# Redesigning a minibinder against a Gluconobacter monooxygenase

The target is antibiotic biosynthesis monooxygenase from Gluconobacter.

Target sequence: MSHAACVVAILTVSSDQARELELELVRCIVASRAEEGCQRYVISRDQDHAGRFTAEERWASTEAFEQHLETPHFRSLAALLDRLGASVQLMKVTPLDEISDAI

Starting binder: MRRRRRFIERLRRRLVDVFTNTGGDFERQEREIAEILREMRREGIDEAERLEEKLRRASSSGGLFSLIVEILQVLRRAA

All structures and binding outcomes here are computed predictions, and none has been tested by experiment.

## R12S, F19L, Q73E and R76H

In the binder's first helix, R12 forms salt bridges with target E66 and E70, while F19 grazes target L90. In its fourth helix, Q73 hydrogen-bonds to target R75 and R76 pairs with target E70.

Predicted binding is reduced, so the starting design remains the incumbent. L19 rests against target L69 and L90, and E73 pairs with R75, but S12 has no lasting contact and H76 only brushes E70. Losing the arginines at the acidic patch probably outweighs the gains.

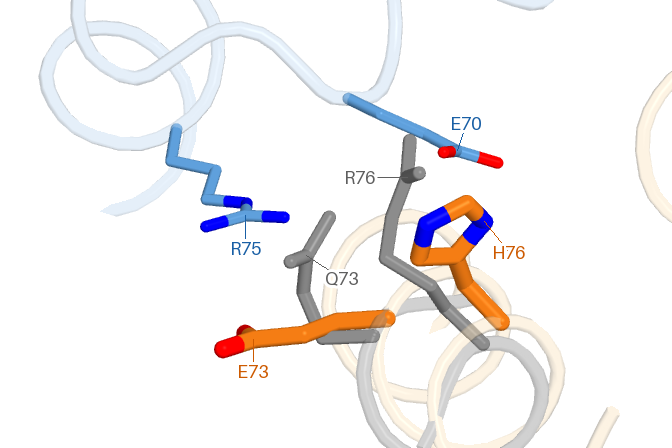
Q73E and R76H near target E70 and R75, with old side chains in gray, new ones in orange and target residues in blue. Here and below, any dashes link polar atoms that lie close in one sampled model; the text counts only contacts that most of the models share.

## L72R

Binder L72, in the fourth helix, lies against target L69.

This change improves predicted binding, and the variant becomes the incumbent. R72 forms a salt bridge with target E70. A long, positive side chain seems to suit this acidic surface better than leucine, even though binder F65 loses contact with target L81.

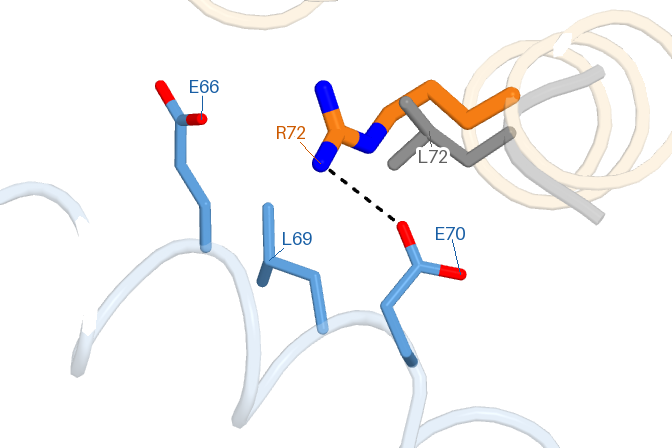
L72R with target E66, L69 and E70.

## Q73V

In the incumbent, binder Q73 leans on target R75.

Predicted binding is essentially unchanged, and Q73 stays. V73 touches target E70 and R75, while binder R72 gains a salt bridge to target E66. The added contacts bring no clear benefit, but glutamine's polar tip appears dispensable.

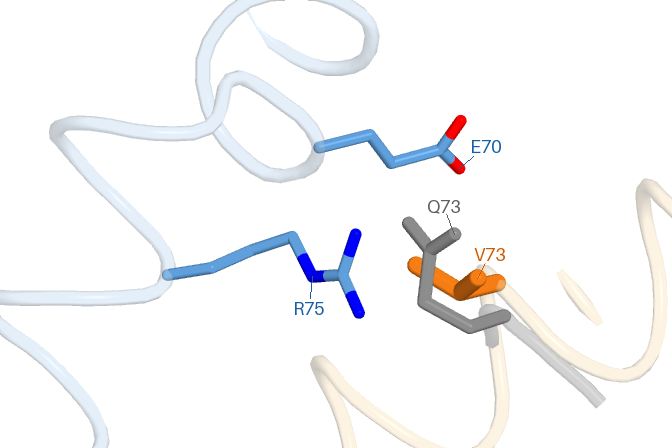
Q73V beside target E70 and R75.

## Q73D

The same binder glutamine, resting on target R75, now becomes a short acid.

The result is reduced predicted binding, and the change is dropped. D73 makes a salt bridge with R75, but binder F19 loses contact with target V88. Nearby target E70 may repel the acid, which would also fit the earlier Q73E variant.

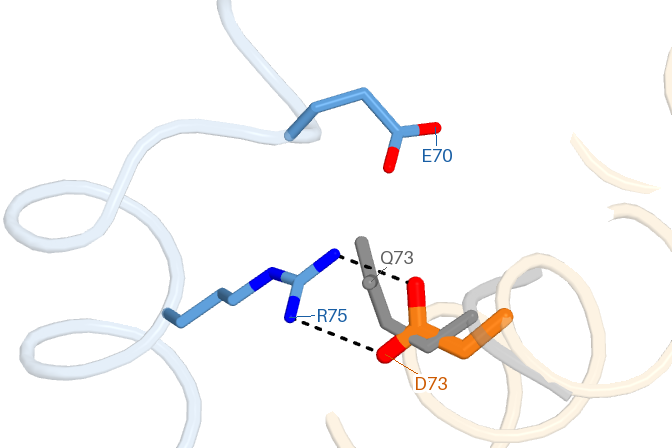
Q73D with target E70 and R75.

## S60N and R72L

Binder S60, in the loop before the fourth helix, touches target G85. R72, paired with target E70, returns to leucine.

Predicted binding is sharply reduced, so neither change is kept. N60 still touches G85, and L72 goes back to target L69. Binder V16 and F19 pick up contacts, while those from F19 to target V88 and from S66 to target A78 disappear. Given the L72R result, the missing salt bridge likely explains part of the drop, though N60 may contribute.

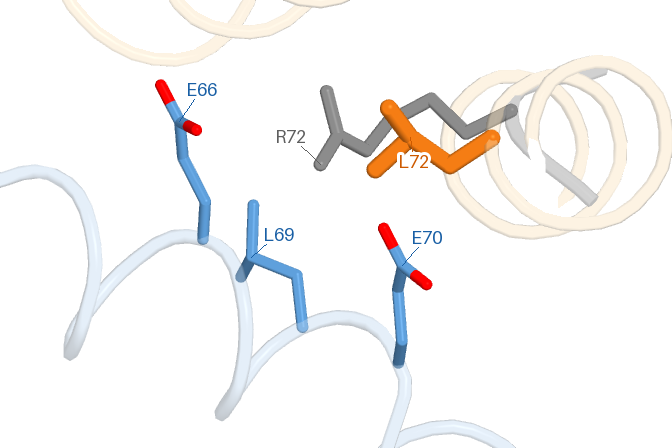
R72L near target E66, L69 and E70.

## G62F and R72Q

Binder G62, near the start of the fourth helix, makes a backbone-to-backbone hydrogen bond with target A86. R72 pairs with target E70.

Here predicted binding is greatly reduced, and the incumbent holds. The variant has no reliable modelled placement, so its contacts are unknown. Phenylalanine may obstruct the close backbone approach, and glutamine lacks the charge for a salt bridge.

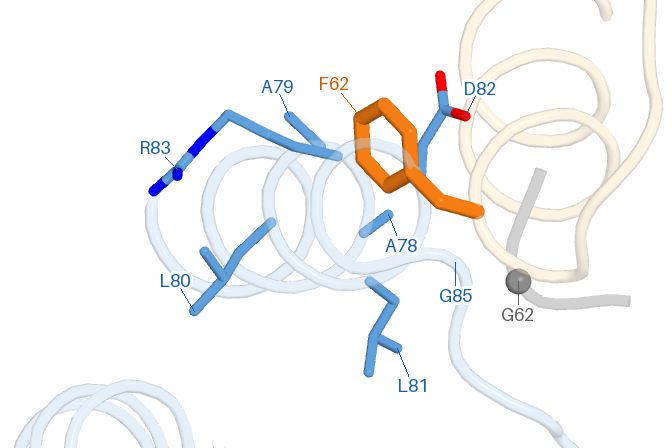
G62F, superimposed on the earlier design's pose, amid target A78, L81, D82 and G85.

## S61T and S66N

Both positions are in the binder's fourth helix. S61 hydrogen-bonds to the backbone of target V88, and S66 sits against target A78 and D82.

Predicted binding is improved, and both changes enter the incumbent. T61 preserves the bond to V88. N66 keeps serine's contacts and adds hydrogen bonds to target D82 and the backbone of A79, while binder F65 gains contact with target A78 and L81. Asparagine's longer reach is a plausible cause, but neither change is tried alone.

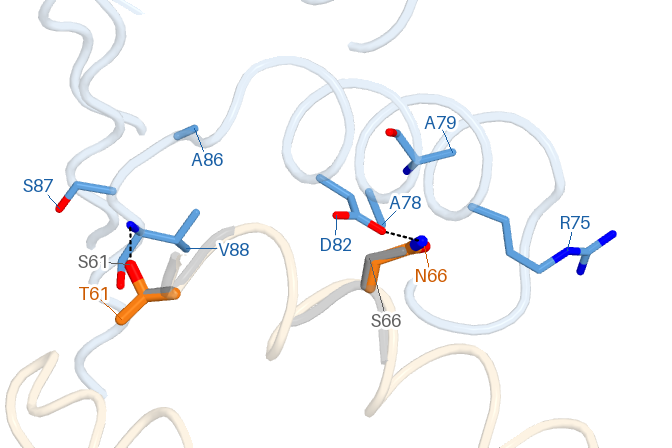
S66N and S61T with target A78, A79, D82 and V88.

## R12H, F19L, G62M and F65W

Binder R12 pairs with target E70, F19 touches target L90, and G62 bonds to the backbone of target A86. Binder F65 occupies a hydrophobic patch formed by target F74, A78, L81, V88 and L90.

The combination leaves predicted binding much reduced and is discarded. No dependable complex emerges. Methionine and tryptophan together may crowd a close-fitting region, and histidine is a poor substitute for arginine's charge.

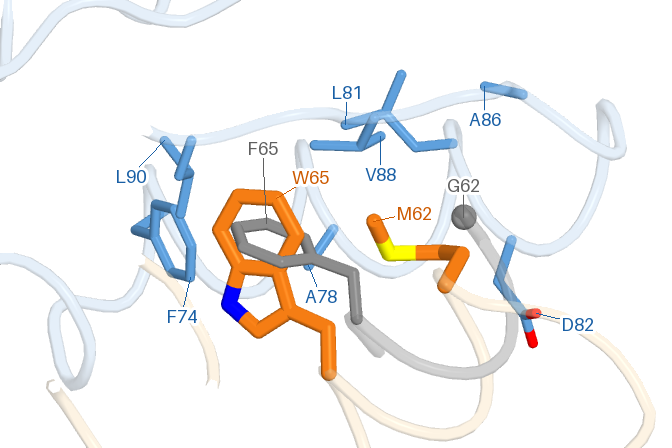
F65W and G62M near target F74, L81, A86, V88 and L90.

## F19Q, F65R, N66Q and R72V

Binder F19 and F65 cover the hydrophobic surface around target L90. N66 hydrogen-bonds to target A79 and D82, and R72 pairs with target E70.

Predicted binding is steeply reduced, leaving the incumbent in place. The binder's position is too uncertain to assign contacts. Putting polar and charged groups on a greasy surface is likely costly, as is giving up the R72 salt bridge.

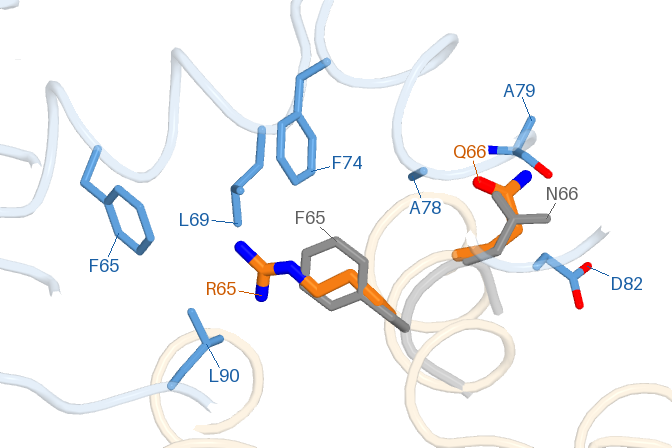
F65R and N66Q with target F74, A78, A79, D82 and L90.

## D17A

Binder D17, in the first helix, forms a salt bridge with target K92.

Predicted binding stays about level, and D17 is retained. A17 makes no persistent target contact, and binder F65 slips away from target L81. The salt bridge apparently adds little, perhaps because water competes for these charges.

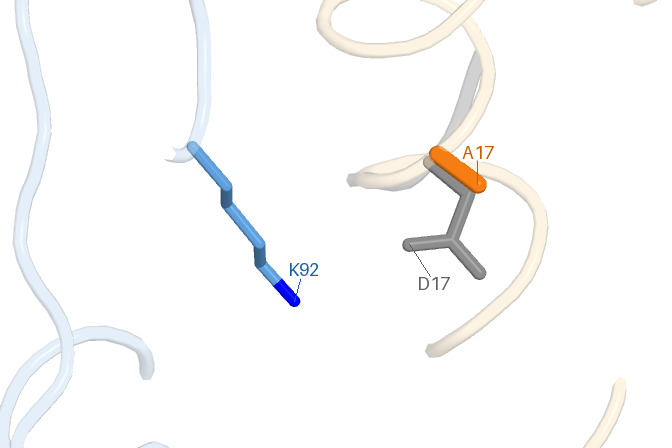
D17A beside target K92.

## R13E, F19I, S60R and T61V

Binder R13 lies against target E66, F19 against L90 and S60 against G85. T61 hydrogen-bonds to the backbone of target V88.

A large reduction in predicted binding follows, and all four are dropped. R60 gains a salt bridge to target D82 and a hydrogen bond to its backbone, and binder G63 and R72 also add polar contacts. However, E13, I19 and V61 only skim the target, and valine has no hydroxyl to bond with V88. The hydrogen bonds from binder G62 and N66 vanish too, suggesting that the new contacts cannot replace this network.

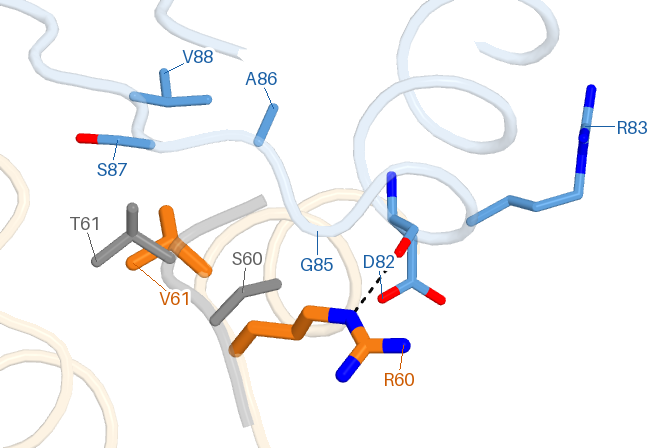
S60R and T61V near target D82, G85, A86 and V88.

## I36V and S60T

I36, in the binder's second helix, has no regular contact with the target. S60 touches target G85.

There is no appreciable change in predicted binding, so the incumbent stands. V36 remains off the interface and T60 still meets G85. These conservative swaps seem to leave the target facing much the same surface.

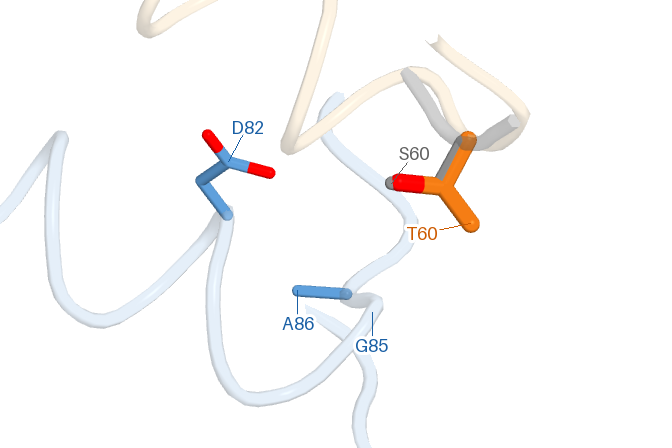
S60T with target D82, G85 and A86.

## R13Y, G62K, V69E and R72Y

Binder R13 touches target E66, and G62 bonds to the backbone of target A86. V69 nestles against target F74 and R75, while R72 pairs with E70.

Predicted binding is heavily reduced, and nothing carries forward. The variant cannot be placed with confidence. Possible causes include lysine crowding the backbone contact, glutamate facing an aromatic ring, and the loss of positive charge near the target's acids.

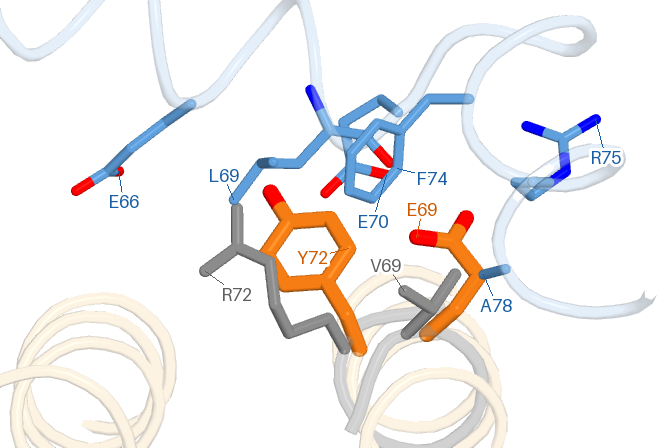
R72Y and V69E, overlaid on the earlier design's pose, with target E66, E70, F74 and R75.

## M1S, G23N, G63A and F65V

Binder M1 has no stable target contact. G23, in a loop, brushes target Q89, and G63, in the fourth helix, brushes D82. Binder F65 spans target F74, A78, L81, V88 and L90.

With these changes, predicted binding is improved, and all four join the incumbent. S1 stays clear of the target, N23 lightly touches target Q89, L90 and M91, and A63 still grazes D82. V65 retains only F74 and V88, but binder V16 now reaches target F65 and E66, and binder F19 also meets target F65. The smaller valine may let the first helix settle closer, and alanine may steady the fourth helix, though no single change can be credited.

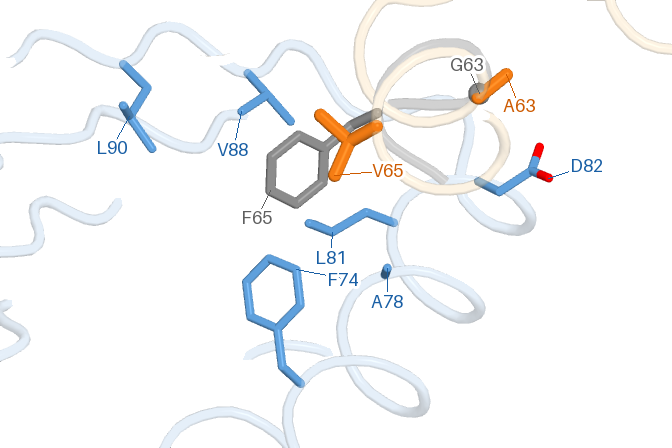
F65V and G63A with target F74, L81, D82, V88 and L90.

## G62H, A63V, R72E and R76Y

Binder G62 bonds to the backbone of target A86, and A63 just reaches D82. R72 and R76 both form salt bridges with target E70.

Predicted binding ends up far lower, and the changes are set aside. No trustworthy arrangement of the complex is found. E72 would likely repel E70, Y76 cannot form a salt bridge, and histidine may be too large at position 62.

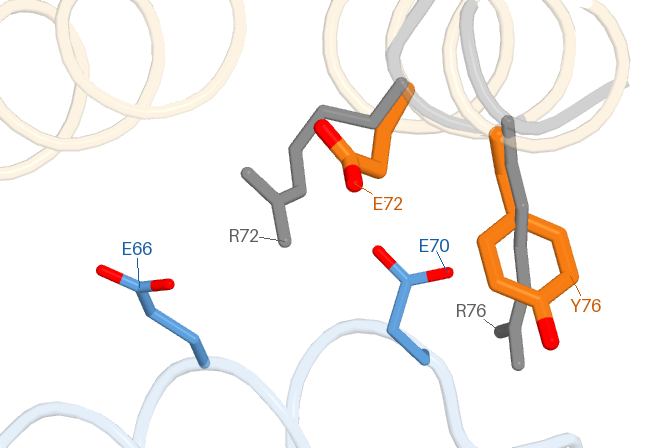
R72E and R76Y, placed on the earlier design's pose, near target E66 and E70.

## R12M, N23S, A63G and V65F

Binder R12 pairs with target E70, N23 skims the strand from Q89 to M91, and A63 grazes D82. V65 contacts target F74 and V88.

This variant shows reduced predicted binding, so the incumbent is kept. S23 hydrogen-bonds to the backbone of target L90, binder F65 adds contact with L90, and G63 remains near D82. M12 only brushes E70, and the recently gained contacts of binder V16 and F19 are lost. That fits the idea that phenylalanine holds the first helix away, although the lost salt bridge could also account for the result.

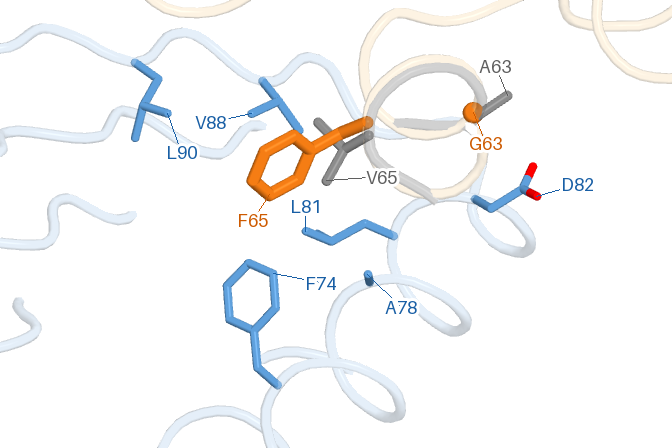
V65F and A63G with target F74, L81, D82, V88 and L90.

## What this target wants from a binder

The best design carries M1S, G23N, S61T, G63A, F65V, S66N and L72R. Its modelled interface is confident, and its predicted binding is greatly improved over the start.

Final binder: SRRRRRFIERLRRRLVDVFTNTNGDFERQEREIAEILREMRREGIDEAERLEEKLRRASSTGALVNLIVEIRQVLRRAA

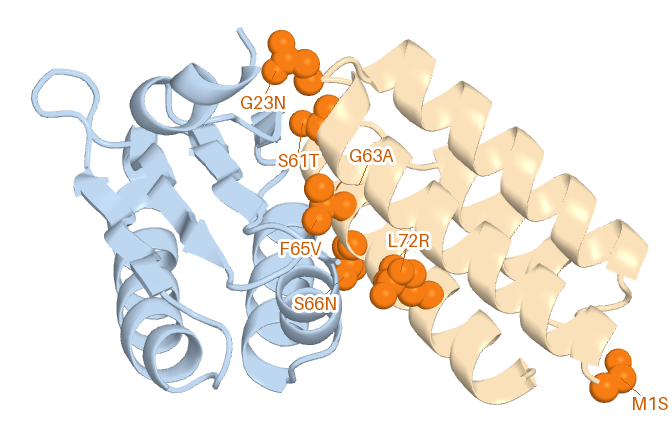
The final complex, with the target in pale blue, the binder in pale orange and side chains that differ from the start as orange spheres.

The predictions favor arginines at binder positions 12, 72 and 76, facing target E70. The evidence is clearest at 72, where the change is tried alone.

They also favor a nonpolar center, with binder V16, F19, T20, V65 and V69 covering target F65, L69, F74, V88 and L90. Position 65 need not be large, since valine there accompanies broader contact by the first helix.

Beside that center, the preferred arrangement has a hydroxyl at binder 61 for the target V88 backbone, glycine at 62 against A86, and asparagine at 66 for A79 and D82. Every variant replacing G62 fares much worse in prediction, although each carries other changes too.

The predictions argue against acids at binder 72 or 73, charges in the hydrophobic center, and bulk at 62. Position 17 tolerates alanine, 60 threonine and 73 valine. A new salt bridge is no guarantee of better predicted binding, especially when existing contacts are lost along the way.